The target is the bacterial small ribosomal subunit protein uS2, part of the machinery that translates messenger RNA.

Target sequence: MGVVSIKELLEAGVHFGHQTNRWNPKMKKFLFGERNGIYIIDLQQTLARMEQAYAFVRDTVAAGQSVLFVGTKRQAAEILQEEALRANMFFVNQRWLGGMLTNFQTIRKSIDKMKKLETKLADPSQYGLKKKEIMKMQKEIVKLQKYLSGIKDMRGVPGAVFVLDTRIEHLAVQEAKRLEIPMIAILDSNCDPDHITYPIPGNDDAIRSIKLITSLIANACIEGANIRAQREEADFKPAPAAGGKPAAMSLASTPAS

The site combines a helix carrying I6, K7, L10 and E11, a loop with H15 and F16, and strands bearing F32, R35, I38 and I40, with D42, L43 and Q44 nearby.

Starting minibinder, 63 residues: MKFYNPNKKYTFSELVDIALKIFQSFYKNEDKLSEEEKEEYREEYFLVYKAMRKHEREEAKKQ

Co-folded model of the target and the binder:
Amino acid sequence: MGVVSIKELLEAGVHFGHQTNRWNPKMKKFLFGERNGIYIIDLQQTLARMEQAYAFVRDTVAAGQSVLFVGTKRQAAEILQEEALRANMFFVNQRWLGGMLTNFQTIRKSIDKMKKLETKLADPSQYGLKKKEIMKMQKEIVKLQKYLSGIKDMRGVPGAVFVLDTRIEHLAVQEAKRLEIPMIAILDSNCDPDHITYPIPGNDDAIRSIKLITSLIANACIEGANIRAQREEADFKPAPAAGGKPAAMSLASTPAS
Amino acid sequence: MKFYNPNKKYTFSELVDIALKIFQSFYKNEDKLSEEEKEEYREEYFLVYKAMRKHEREEAKKQ
């Protein structure tokens, strides 16, 4: 199956090396060539690694597990949120808080507090809240939503983590490594490929490159969710179809935690 | 050079097609190429890469 073409990768600028004088030698196997401090990413490697990552992410989601999209780089933050939401998955795009994975039980308490505030602020009169209390709660909920809105419905640690720019997201990488959670990452020439289960060599700065690679991972999630939904539909379907087809079964495909 | 003429002006789309041809030829013949021949492919690709980068910089200036 053709997940992506080399032509599409070229058009998005995935091969454009970002750094000319600070490359990581461990990335050498992912480079097509180097000249005058310019390092060009080997798109044959990108293609092969994207196909491997795609298959893994699809199968992870088909098994009922979730994917966490991580990237706080400003030019990528909106893309990560949009693609994670399109895939019905989770994201962290503002700031990685230490312990978001390794201490998820504590983070869950903060998520539960945020949900309680949302409920109370939806109908303050039902809870007897005064104007001063409402204003205090609104300040608190804004802070919690900033960091936790993307993981609000995450029930446990994800089956996989997608990382944009492992240098910026080093805490998330360390936590996923500690928990042995498989990691998919876009790796530019200046990134450390160690501990990345599914490295995808590619430009991590250009909007088009980030969008293409992130959207392909989101597509894998969607395909996995469809496989899971079709499997569950087949389990419930009676052998003979009576006249008139019931409305499509609306199972909430909850991303697994 | 096999695919890229440095005296010719190309559109970005044409440069993409040239880069694709260079990659396809390289990987089809990789097992048969000497290291000198591989370096010739890399040199040609670097010229196409620079031309593509120039288009990217010019497009960024329009914003």

In the binder's first helix, V16, A19 and L20 gather around target L10, while F23 and F26 meet target F32. In its second, Y45, F46 and Y49 cover the target's strands, and M52, R53 and E56 reach target F16. All structures are models, and each mutation's effect on binding is computed rather than measured. Every variant is built on the running best and compared with it.

What does F12Y do in the binder's first helix?

Result: The variant ranks worse and is set aside. F12 only grazes target L10 and E11, whereas tyrosine hydrogen-bonds to the backbone of L10. Elsewhere, binder Y49 loses its hydrogen bond to the backbone of target G17, which may offset the gain.

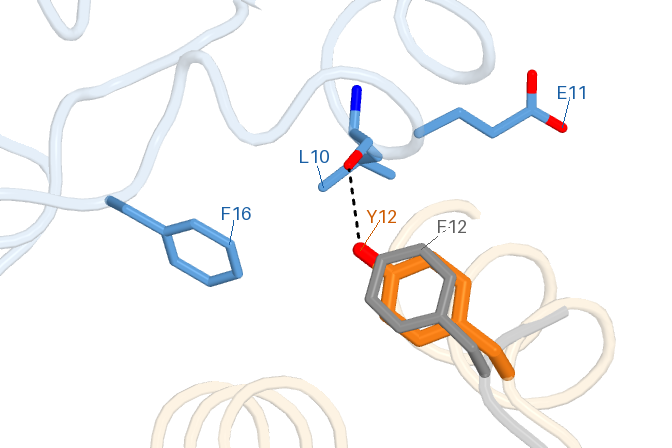
F12Y, with the old side chain in gray, the new one in orange, and target L10, E11 and F16 in blue. The close-ups each come from a single predicted structure, whose polar contacts are dashed; some don't hold up in repeat predictions, and the text doesn't count them.

What if F12Y is paired with F46I in the second helix?

Result: Predicted affinity decreases sharply, and the starting design stays. Y12 rests against target E11. The smaller I46 keeps target R35 and I40 but loses I38, which binder K50 now touches. Losing the broad aromatic ring over the strands may be costly, though F46I is not tested alone.

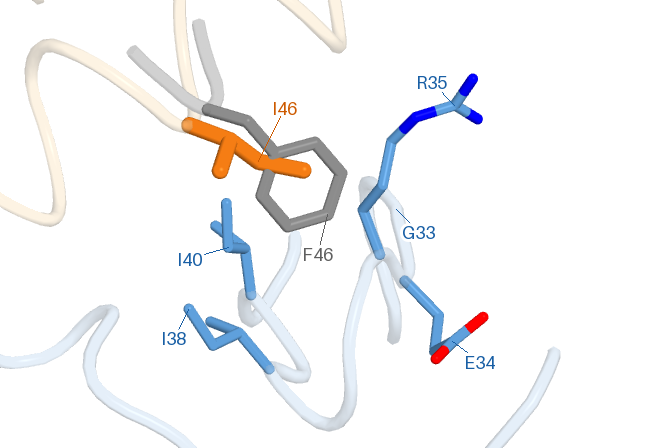
F46I beside target R35, I38 and I40.

How does Y45M, in the second helix, fare?

Result: It is predicted to improve binding and joins the running best. Methionine lies against target F32 and I40, just as tyrosine does, so the contacts alone do not explain the gain. A flexible, nonpolar chain may fit this hydrophobic surface more comfortably.

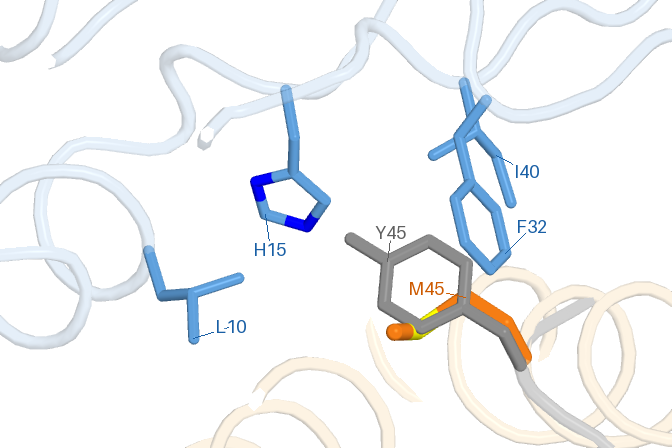
Y45M beside target F32 and I40.

What follows from V16T and Y27L, both in the first helix?

Result: The variant ranks far worse and is dropped. Beforehand, V16 touches target K7, L10 and E11, and Y27 touches target Q44. Afterward the binder cannot be placed reliably, so there are no new contacts to interpret. Threonine adds polarity near a hydrophobic residue and leucine removes a long aromatic side chain; either could contribute.

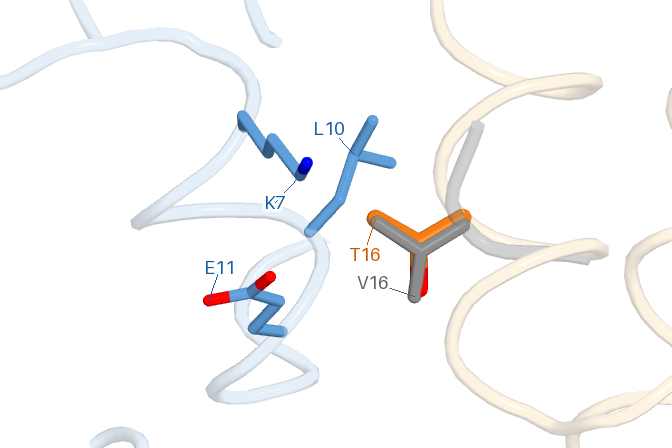
V16T with target K7, L10 and E11.

How does F12Y do alongside F23L, also in the first helix?

Result: The pair is computed to be favorable, and both mutations are carried forward. Y12 settles against target E11, which F12 only brushes. L23 keeps target L10 and F32 but gives up L43, and binder L20 gains contact with target L10. Since F12Y alone ranks worse on the starting design, F23L may supply the benefit, but it is not isolated and the background now includes M45.

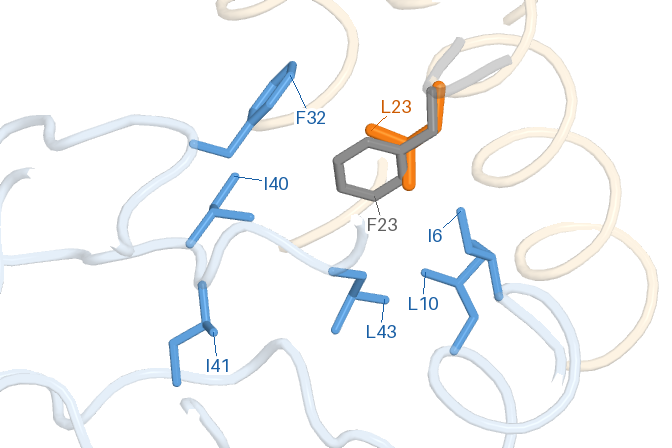
F23L among target L10, F32 and L43.

What about M52Q and H55A, toward the end of the second helix?

Result: Predicted affinity increases, and both enter the running best. M52 simply leans on target H15 and F16. Glutamine keeps the F16 contact and adds hydrogen bonds to target H15 and the backbone of target L10, plausibly because its amide reaches polar partners that methionine cannot satisfy. Binder position 55 has no lasting target contact either way, although its contribution cannot be separated. Binder Y12 also gains a hydrogen bond to the backbone of target E11, while binder E56 leaves target F16.

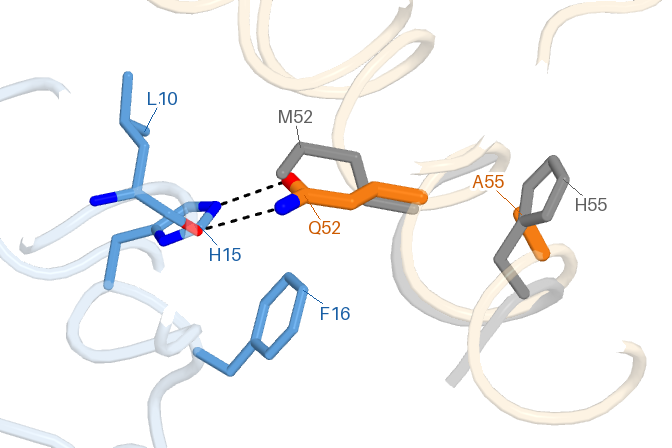
M52Q and H55A with target L10, H15 and F16.

What happens with an acid in each helix, L20E and Q52D?

Result: The pair is predicted to impair binding and is not kept. L20 touches target I6, K7 and L10, but glutamate retains only K7. D52 still meets target F16 but makes neither of glutamine's hydrogen bonds, perhaps because it is shorter and lacks a side-chain donor. This variant cannot apportion the loss.

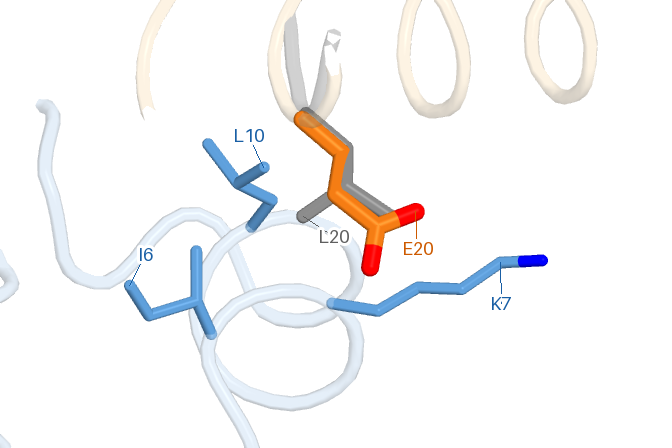
L20E facing target I6, K7 and L10.

How do R42L and Q52V affect the second helix's fit?

Result: They are predicted to destabilize the complex greatly, so the running best stands. L42 touches target F32 and G33 but lacks arginine's hydrogen bond to the F32 backbone. V52 loses both hydrogen bonds and scarcely reaches target F16, and binder Y12 no longer lies against target E11. Removing polar anchors at two separate places is a likely cause.

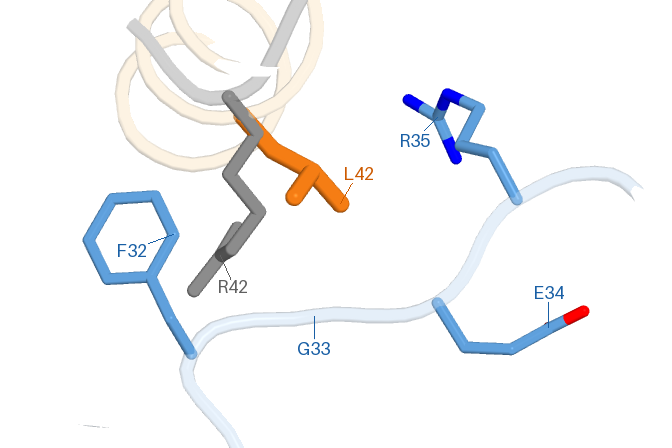
R42L near target F32 and G33.

What comes of Y12N together with E39D in the second helix?

Result: The variant ranks worse and is discarded. N12 has no stable contact, whereas tyrosine both touches and hydrogen-bonds to target E11. E39 forms a salt bridge with target R35, which D39 hardly reaches. Binder Q52 also loses its bond to the target L10 backbone. Both replacements may simply be too short.

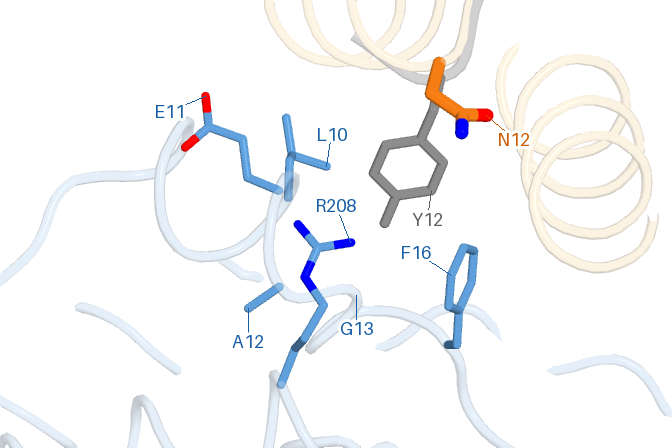
Y12N with target L10, E11 and F16.

What is the effect of L20M with R42E?

Result: The combination is computed to be unfavorable and is left behind. M20 keeps target K7 but loses I6 and L10. E42 stays against target F32 without bonding to its backbone. Like leucine, glutamate lacks arginine's hydrogen-bond donors, which may account for part of the decline.

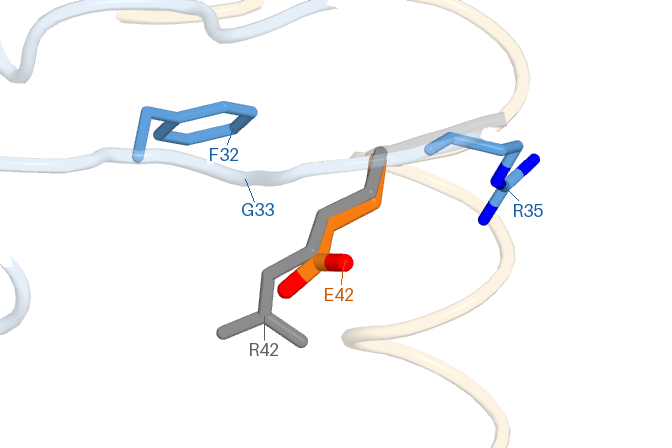
R42E near target F32, G33 and R35.

How does the single mutation V16K fare?

Result: Predicted affinity decreases steeply, and valine stays. V16 sits against target L10 and E11. Lysine keeps L10 but brings a positive charge close to target R208, where repulsion probably unsettles the first helix. Binder Y12 loses its hold on target E11, and binder D17 its salt bridge to target K7. A new hydrogen bond from binder Y27 to the target Q44 backbone evidently does not compensate.

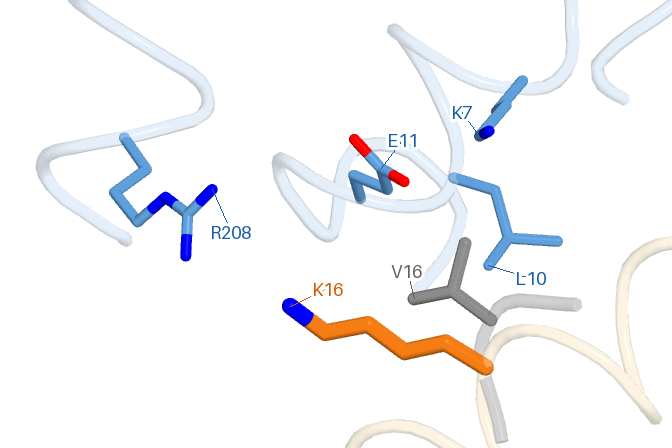
V16K among target K7, L10, E11 and R208.

What if L20A is combined with R53L in the second helix?

Result: The variant ranks worse, and neither mutation is retained. Alanine only skims target L10, where leucine covers I6, K7 and L10. L53 touches target F16 as arginine does. The lost packing is the visible change, but removing arginine's charge and length could matter too.

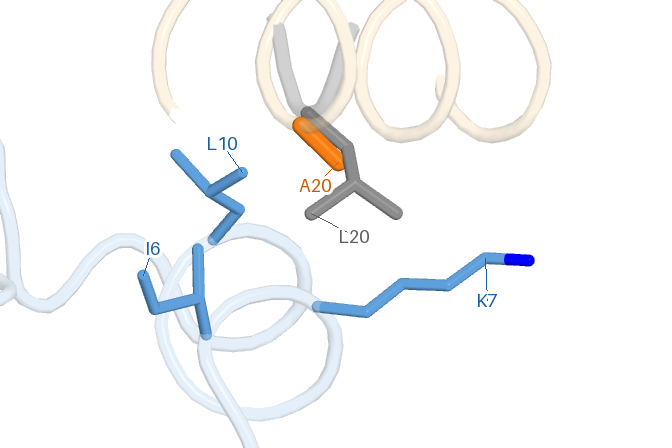
L20A facing target I6, K7 and L10.

And with phenylalanine at both positions, L20F and R53F?

Result: This is predicted to impair binding, leaving the running best unchanged. F20 keeps target I6, K7 and L10, F53 keeps target F16, and binder V16 adds contact with target K7. These contacts do not explain the decline. As in the preceding variant, R53 gives way to a hydrophobic residue, suggesting that arginine offers more than packing.

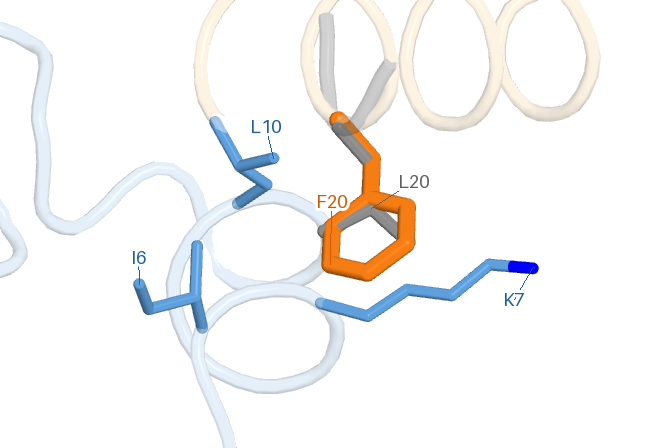
L20F facing target I6, K7 and L10.

What does L20D do on its own?

Result: Predicted affinity is essentially unchanged, and the running best keeps leucine. Aspartate loses target I6 and L10 and touches only K7. Attraction to that lysine might make up for the lost packing, although no salt bridge is seen. This tolerance suggests that the earlier declines involving binder position 20 may owe more to the accompanying mutations at 42, 52 and 53.

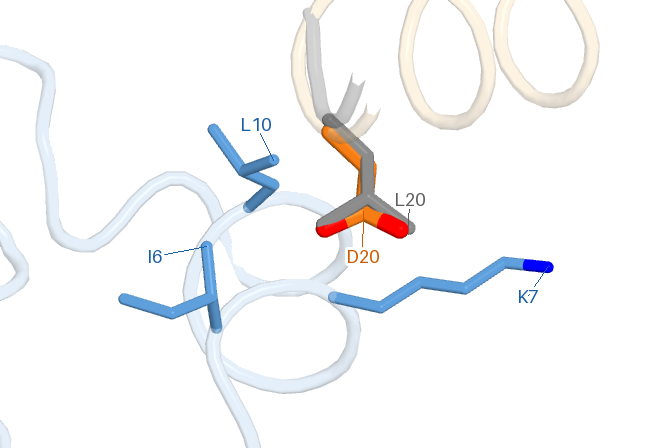
L20D facing target I6, K7 and L10.

How does Y12M with R53V compare?

Result: The pair is computed to be unfavorable and is not adopted. M12 loses tyrosine's packing and hydrogen bond with target E11, while V53 preserves contact with target F16. Binder V16 loses its packing against target L10, and binder Q52 its bond to that residue's backbone. The same bond disappears in the Y12N variant, so tyrosine may help position its neighbors, though neither variant isolates it.

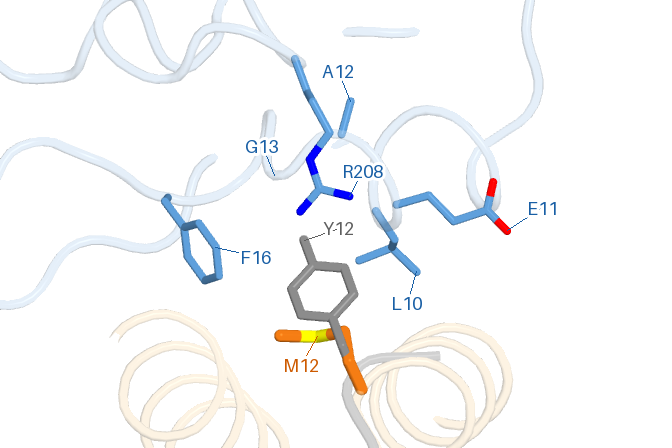
Y12M with target L10, E11 and F16.

The best design overall carries F12Y, F23L, Y45M, M52Q and H55A. It ranks far better than the start, and its interface is predicted with confidence.

Final sequence: MKFYNPNKKYTYSELVDIALKILQSFYKNEDKLSEEEKEEYREEMFLVYKAQRKAEREEAKKQ

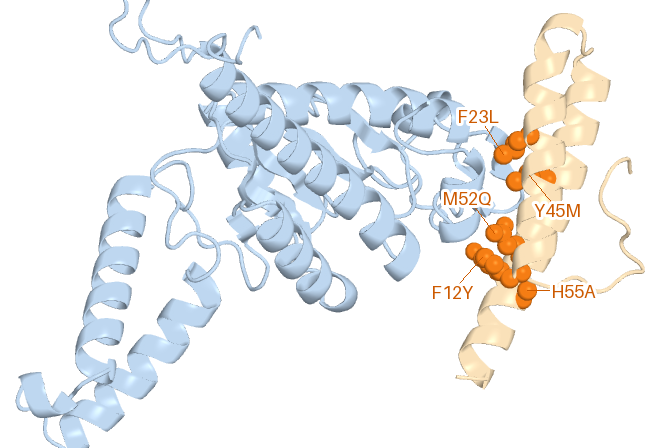
The final complex, with the target in pale blue, the binder in pale orange and the side chains that differ from the start as orange spheres.

What does this target want from a binder?

The predictions favor a hydrophobic center: binder V16, A19 and L23 around target L10, and M45, F46 and Y49 across target F32, I38 and I40. Methionine is preferred to tyrosine at binder position 45, while support for leucine at 23 and an aromatic ring at 46 comes from paired mutations.

Around that center, they favor polar side chains long enough to reach their partners: binder Q52 to target H15 and the L10 backbone, binder R42 to the target F32 backbone, and binder D17 and E39 to target K7 and R35, respectively. Binder R53 and Y27 appear worth keeping, as does Y12 in the final context, while position 20 tolerates aspartate.

The predictions argue most directly against lysine at binder position 16, near target R208. With less certainty, they also disfavor shortening the polar anchors, removing their hydrogen-bond donors, or making position 53 hydrophobic.